The target is the murein hydrolase activator NlpD from Betaproteobacteria: MAWAWPTEGKMTKGYSDSNKGIEISGRMGQPVLAAGDGKVVYSGAGLRGYGKLIIIKHNKTFLSAYAHNSQLLVKEGQTVKKGQKIAEMGNTDADQVKLHFEIRRYGKPVDPMQYLEHKS

The starting antibody Fv, with its heavy chain (HC) and light chain (LC) each numbered sequentially, is: VH: QVQLVQSGAEVKKPGASVKVSCKASGYTFTNYNTHWVRQAPGQGLEWMGETNNYDGSTTYNEKFKGKATMTRDTSTSTAYMELSSLRSEDTAVYYCTIKRRSSTELIYWGQGTLVTVSS VL: DIVMTQTPLSLSVTPGQPASISCRSSQSLLNKLGDNMVEWYLQKPGQSPKLLIYKASNRASGVPDRFSGSGSGTDFTLKISRVEAEDVGVYYCFQPLDKISTFGQGTKLEIK

Modelled complex:
Amino acid sequence: MAWAWPTEGKMTKGYSDSNKGIEISGRMGQPVLAAGDGKVVYSGAGLRGYGKLIIIKHNKTFLSAYAHNSQLLVKEGQTVKKGQKIAEMGNTDADQVKLHFEIRRYGKPVDPMQYLEHKS
Amino acid sequence: QVQLVQSGAEVKKPGASVKVSCKASGYTFTNYNTHWVRQAPGQGLEWMGETNNYDGSTTYNEKFKGKATMTRDTSTSTAYMELSSLRSEDTAVYYCTIKRRSSTELIYWGQGTLVTVSS
Amino acid sequence: DIVMTQTPLSLSVTPGQPASISCRSSQSLLNKLGDNMVEWYLQKPGQSPKLLIYKASNRASGVPDRFSGSGSGTDFTLKISRVEAEDVGVYYCFQPLDKISTFGQGTKLEIK
């Protein structure tokens, strides 16, 4: 599948042993977009440290996660398309306004930069 | 260097209350949640609850609802835990600890505060 | 609340020998992302607890590589490949899965 960037902004933190995704700075309320087609398997604030969180299952292999949102615009069970607005950026469970974005391959975190489309 | 410095030991009579302070330094206080953990003499650790230092929201272990009140003061970078209607079984060391709001991988503990409740 | 059950509750080990501590939870600690939400702490005599392992198998910063964690779902293990004198203390497993967190009973490790 082809992965789109989930939001605009500067990447302020990359994938590492201490950060299992990437972090992208932006404005409160900024659109957060589905990185690919899939089904929402979680929409809520019940995972400690993630704030208002969406998890999308894209296929048997991949999930994506979208953390720290101010508003969630999609519900568990909903089908979404790549580029669809699914949330608004916020600072829930965070010290600044940002998106924390993860890609999981068979449940294991992987570096999203290896999958996201290259910016010129 | 990150430090959590707790208020000193307290001796109280049954029915009294006590307020334990936890002064944070060496980091931005609002970037961390403050957790409170109890350890009765000769016993294991018990998680009591947590406060989000950014917005002040608090989650309590049901066992301590009505017994403990957890607050924080962002201007002094200090978390507080007040225990009301003290009983002898509240005798314990009380720890504050910090966890990052977006991660649980960086953990710092206060030195502990002994609260003794005796007739 | 999720019950965390440790075995053994006490362990006496000859220096240089391995040690293994088990923790069983009353329900799965796997979260929606696929992480096993278990932490391991060591409380040395007279000290505050320190984090050793998070998310079941990740060593915290500064923790020697002789400590390792494993397991999934409801069964988790902390292993020390070669016990040293400084490892004496009480080991706790801890679950931060949902809003309410719980510790295991603790395992006291002593040197023979």

Every structure and outcome here comes from computational prediction, not from measurement.

## Mutant 1

LC G34A and P96F replace a glycine that grazes target Gly107 and a proline whose backbone hydrogen-bonds to target Arg48. With these edits, predicted affinity falls, so the starting design remains the reference, the best so far.

LC Ala34 still grazes target Gly107, while LC Phe96 rests against target Arg48 without the hydrogen bond. Losing that bond may be the cost.

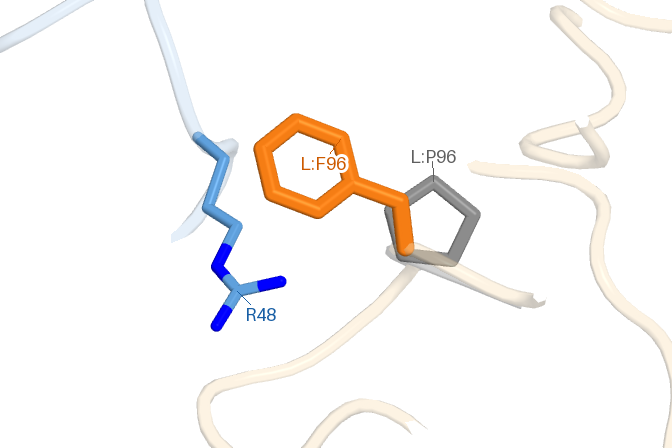
LC P96F beside target Arg48, with the old side chain in gray, the new one in orange and the target in blue. Each close-up shows one of several predicted models, with close polar atoms joined by dashes; the text goes by what most predictions agree on, which may be fewer bonds.

## Mutant 2

LC L33H replaces a leucine nestled against target Leu47, Tyr50 and Ile55, its backbone hydrogen-bonded to target Arg104. LC I100T changes a residue that brushes target Arg48. This variant is predicted to be strongly affinity-lowering and is dropped.

No reliable binding pose emerges. Polar histidine probably suits that greasy patch poorly, though the threonine could contribute.

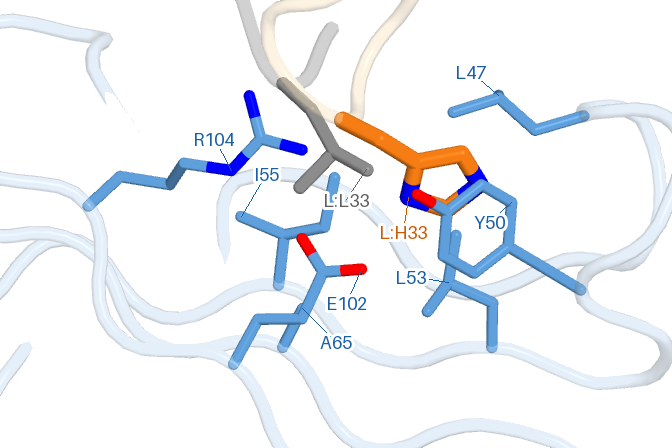
LC L33H, overlaid on the reference pose near target Leu47, Tyr50 and Ile55.

## Mutant 3

LC N31D and L97Y change an asparagine lying against target Leu47 and a leucine skimming target Gly46 and Arg48. Following these edits, the antibody is expected to bind about as tightly as the reference, which stays.

LC Asp31, similar in shape to asparagine, keeps its contact, and LC Tyr97 only brushes target Arg48. HC Ser102 gains a backbone hydrogen bond with target Asp93, without evident benefit.

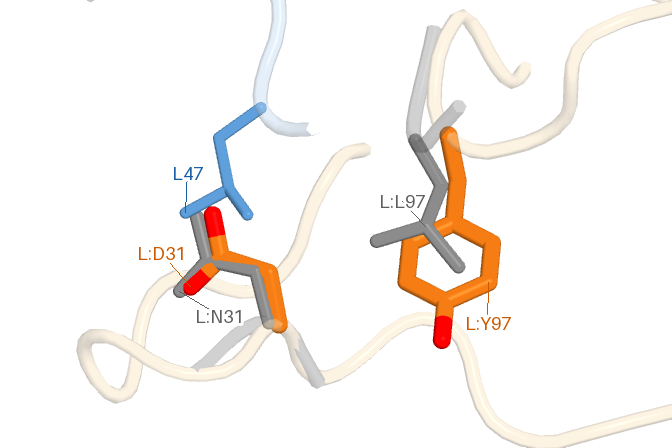
LC N31D and L97Y with target Leu47.

## Mutant 4

LC L97W and D98W replace that same leucine and an aspartate whose backbone hydrogen-bonds to target Arg48. With both tryptophans, modelled affinity drops, and neither is kept.

LC Trp97 meets target Leu47, LC Trp98 retains the backbone bond, and HC Ser102 again bonds with target Asp93. These contacts don't explain the decline.

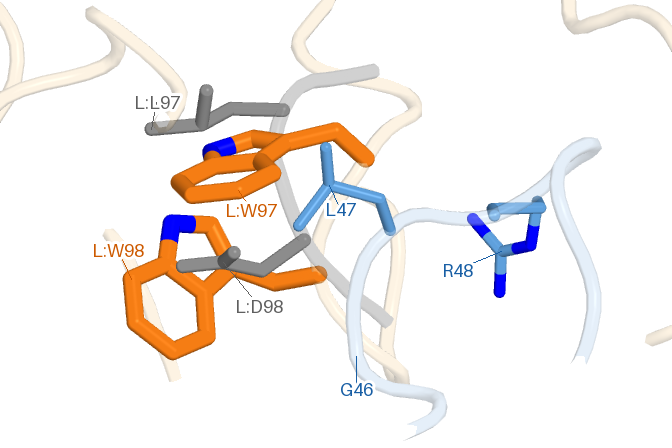
LC L97W and D98W near target Gly46, Leu47 and Arg48.

## Mutant 5

LC L33I reshapes the leucine on the hydrophobic patch, and LC K55L removes a positive charge close to target Arg104. The pair is predicted to roughly preserve affinity, and the reference is unchanged.

LC Ile33 covers the patch and reaches target Ala65 and Arg104, though without the backbone bond. LC Leu55 grazes target Lys20, which gains a salt bridge with LC Asp35. Another branched hydrophobic side chain seems acceptable on the patch.

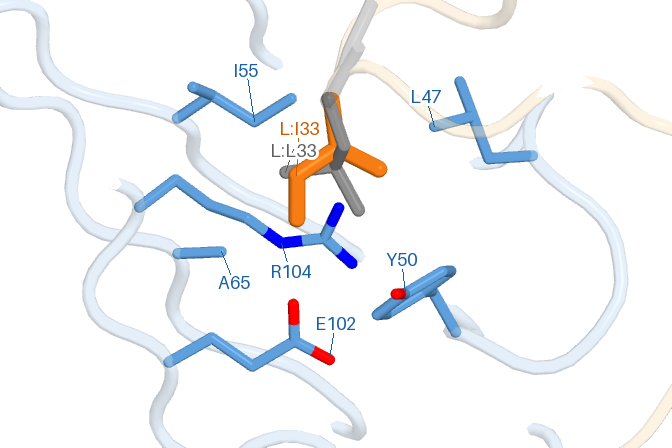
LC L33I among target Leu47, Tyr50, Ile55, Ala65 and Arg104.

## Mutant 6

HC Y54F alters a residue with no lasting target contact, and LC N31W enlarges the one against target Leu47. After these edits, the antibody is expected to bind less tightly, so both are discarded.

LC Trp31 touches target Tyr42 and Leu47, and hydrogen bonds appear elsewhere to target Val41 and Gly49. However, LC Leu33 loses target Leu47, and LC Asp98 and Lys99 lose their bonds to target Arg48. The bulky ring may displace its neighbours.

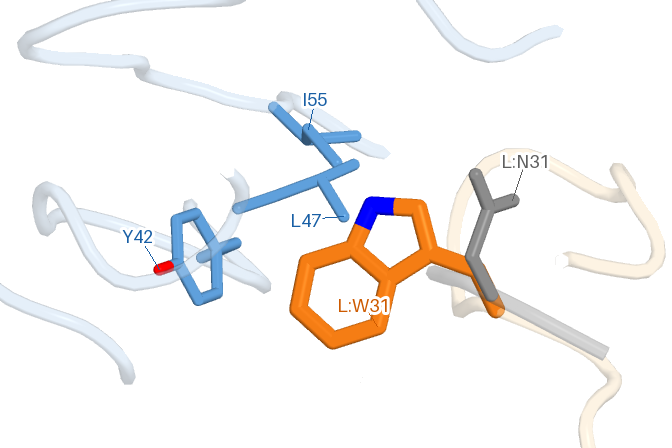
LC N31W beside target Tyr42, Leu47 and Ile55.

## Mutant 7

HC T104S and LC M37V shrink two residues that make no consistent contact with the target. With these edits, predicted affinity rises, and this mutant becomes the reference.

HC Ser104 just reaches target Ser18, while LC Val37 stays out of contact. That hardly explains the gain, though smaller side chains might let the loops settle better.

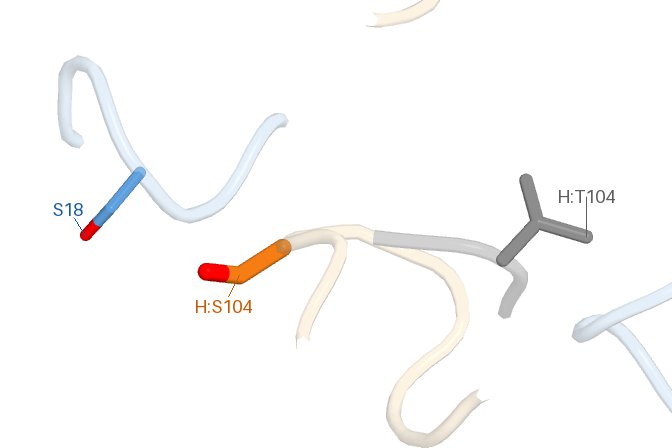
HC T104S near target Ser18, with the earlier binder overlaid on the mutant's pose.

## Mutant 8

HC Y32K removes a tyrosine that lies along target Asp93, Ala94 and Asp95 and hydrogen-bonds to the last. LC N31G strips the side chain touching target Leu47. This variant is computed to lower affinity sharply and is set aside.

The antibody cannot be placed reliably. Lysine might seem a match for an acidic loop, but giving up packing at two sites probably outweighs any attraction.

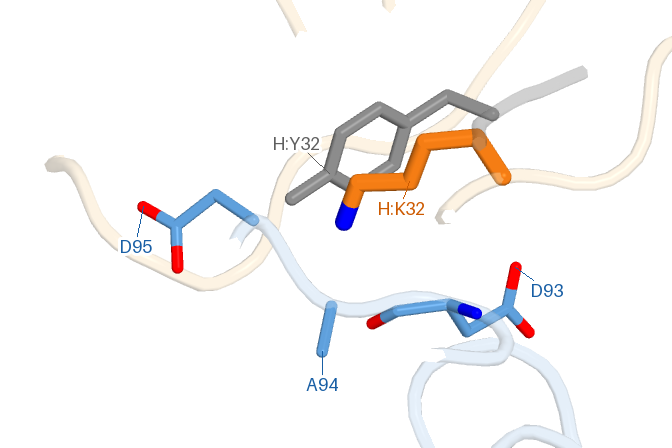
HC Y32K with target Asp93, Ala94 and Asp95.

## Mutant 9

HC S102T changes a serine that touches target Gly49 and hydrogen-bonds to its backbone. LC K32L replaces a lysine that leans on target Tyr42 and forms a salt bridge with target Glu76. Following these edits, binding is expected to be much weaker, and the reference holds.

HC Thr102 loses steady contact, and HC Arg101 moves against target Gly49. LC Leu32 keeps the packing but cannot form the salt bridge. Either lost polar interaction could matter.

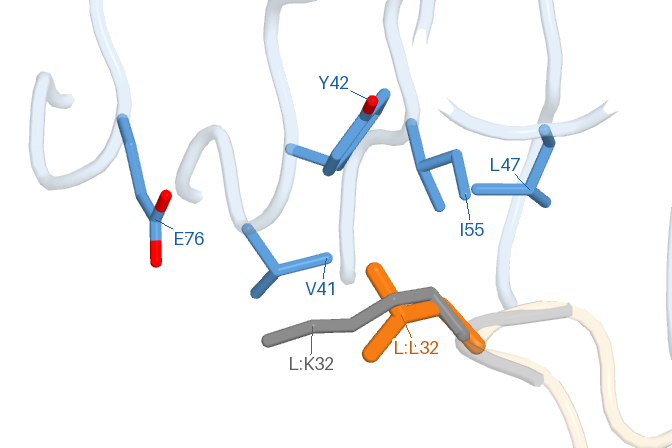
LC K32L near target Tyr42 and Glu76.

## Mutant 10

HC S102G removes the serine side chain beside target Gly49, while LC L33W replaces the leucine on the hydrophobic patch. With this pair, modelled affinity falls steeply, and neither edit is retained.

There is no dependable pose to inspect. Tryptophan is hydrophobic but may be too large for the patch, and glycine may loosen the HC loop.

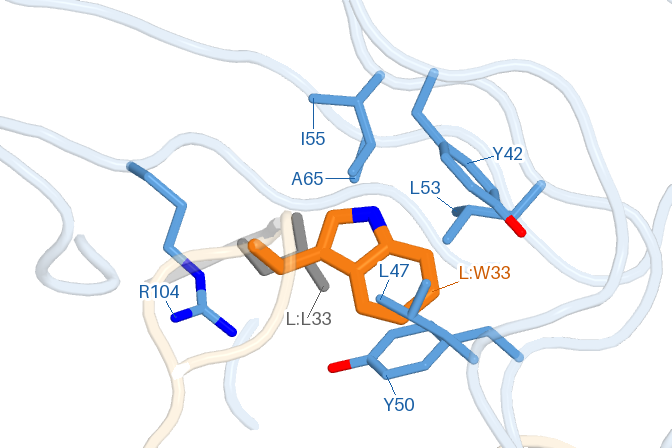
LC L33W, overlaid on the reference pose near target Leu47, Tyr50 and Ile55.

## Mutant 11

HC R101E reverses a positive charge near target Lys13, and LC L33D swaps the patch-covering leucine for an acid. The variant is predicted to be severely affinity-lowering and goes no further.

Its placement is uncertain. Burying a charge against target Leu47 and Ile55 would likely cost more than relieving the repulsion could repay.

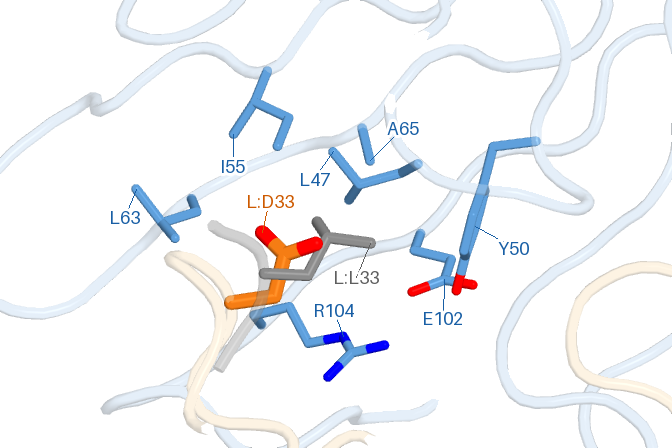
LC L33D, superimposed on the reference pose beside target Leu47, Tyr50 and Ile55.

## Mutant 12

HC S102K lengthens the residue bonded to target Gly49, and LC D35K replaces the salt-bridge partner of target Arg104. After these edits, the antibody is expected to bind far less tightly, leaving the reference in place.

No convincing complex is predicted. LC Lys35 would plausibly repel the arginine, and HC Lys102 may not fit where serine does.

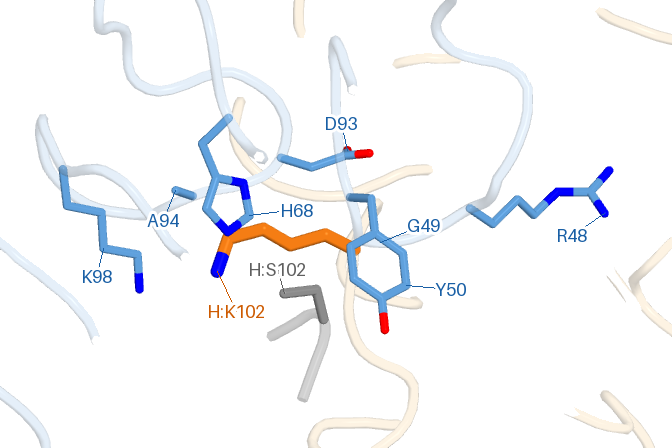
HC S102K, overlaid on the reference pose near target Gly49 and Asp93.

## Mutant 13

HC K99S shortens a lysine with no stable target contact, and LC L97Y replaces the leucine skimming target Gly46 and Arg48. With these edits, computed affinity rises, making this the new reference.

Neither new residue holds a target contact, and LC Lys55 loses a hydrogen bond to target Tyr50, so the contacts leave the gain unexplained. LC L97Y brings no gain in mutant 3, which hints at HC K99S, but neither edit is tested alone.

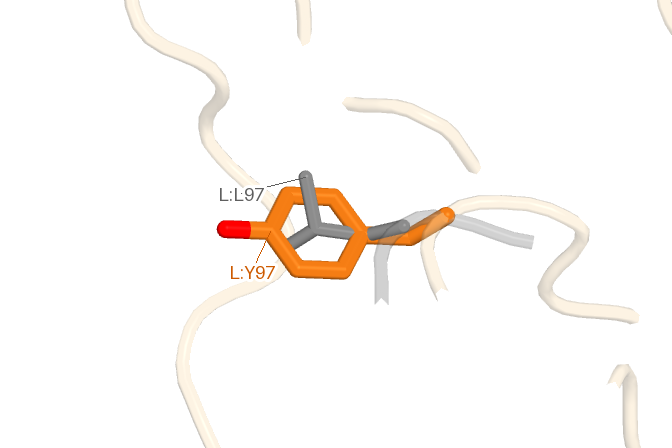
LC L97Y, with no target residue close enough to draw.

## Mutant 14

LC L33Y replaces the leucine on the hydrophobic patch, and LC D98N neutralizes a residue whose backbone bonds to target Arg48. This variant is predicted to reduce affinity greatly and is not adopted.

The pose is unresolved. Asparagine could still make the backbone bond, so suspicion falls on tyrosine, another ring that may fit the patch badly.

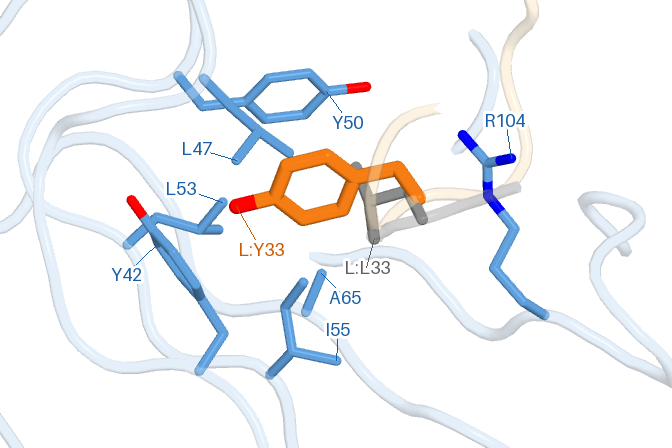
LC L33Y, laid onto the reference pose near target Leu47, Tyr50 and Ile55.

## Mutant 15

LC K32P removes the lysine engaging target Tyr42 and Glu76, and LC S101D replaces a serine hydrogen-bonded to target Arg48. Following these edits, much looser binding is expected, so the reference stands.

LC Asp101 forms a salt bridge with target Arg48, but LC Pro96 loses its bond to that arginine. LC Pro32 touches target Tyr42 and Leu47. As in mutant 9, the missing bridge to target Glu76 may contribute.

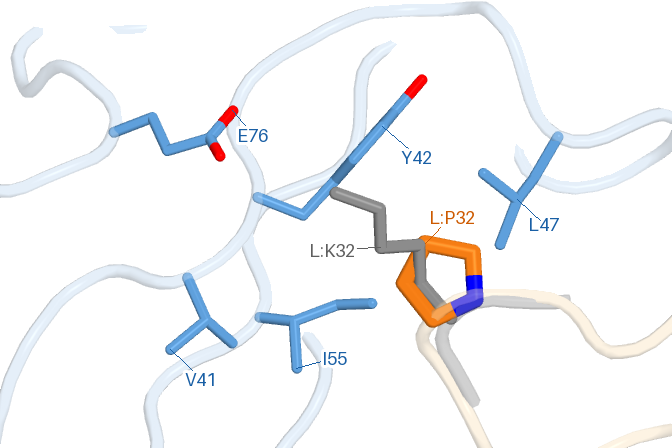
LC K32P with target Tyr42, Leu47 and Glu76.

## Mutant 16

HC R101L replaces an arginine that now rests on target Asp93 and hydrogen-bonds to the backbone of target Ala94. LC D35Y removes the acid paired with target Arg104. With these edits, predicted affinity plunges, and both are rejected.

No trustworthy pose remains, perhaps because polar contacts are given up on both chains at once.

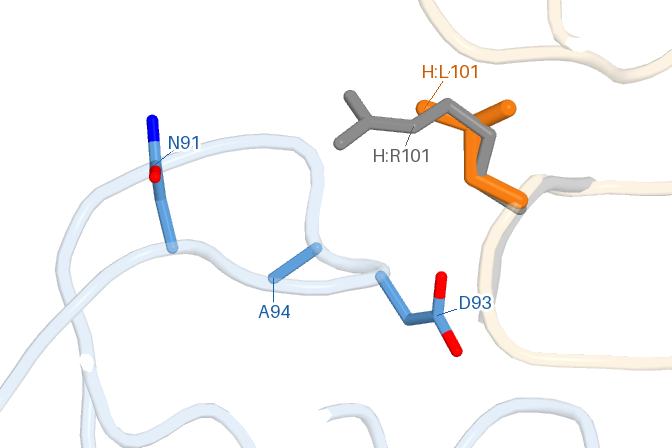
HC R101L, overlaid on the reference pose near target Asn91, Asp93 and Ala94.

## What the predictions favor

The best design is mutant 13, carrying HC K99S and T104S with LC M37V and L97Y. It is predicted to bind far better than the starting antibody: VH: QVQLVQSGAEVKKPGASVKVSCKASGYTFTNYNTHWVRQAPGQGLEWMGETNNYDGSTTYNEKFKGKATMTRDTSTSTAYMELSSLRSEDTAVYYCTISRRSSSELIYWGQGTLVTVSS VL: DIVMTQTPLSLSVTPGQPASISCRSSQSLLNKLGDNVVEWYLQKPGQSPKLLIYKASNRASGVPDRFSGSGSGTDFTLKISRVEAEDVGVYYCFQPYDKISTFGQGTKLEIK

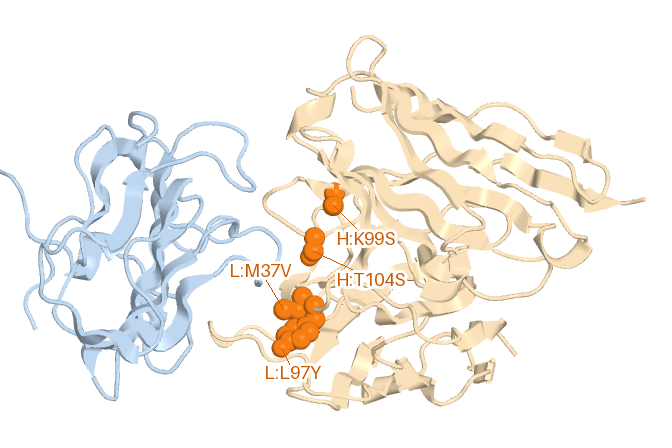
The final complex, with the target in pale blue, the binder in pale orange and side chains changed from the start as orange spheres.

The predictions favor a medium-sized, branched hydrophobic residue at LC 33, leucine or isoleucine, against target Leu47, Tyr50 and Ile55. Around it, they prefer a compact asparagine or aspartate at LC 31 and complementary charges: LC Lys32 for target Glu76, and LC Asp35 for target Arg104.

Target Arg48 appears to be a second anchor, held by HC Glu50, LC Ser101 and the backbones of LC Pro96, Asp98 and Lys99. The target's Asp93 to Asp95 loop meets polar residues, namely HC Asn31, Arg101 and the small Ser102.

Because every edit comes paired, individual blame is tentative. Still, the predictions argue against rings or an acid at LC 33, extremes of size at LC 31, replacing HC Ser102, and breaking the salt bridges or the bonds around target Arg48. The predicted gains come from leaving these anchors intact and editing nearby positions with little or no target contact, mostly to smaller side chains.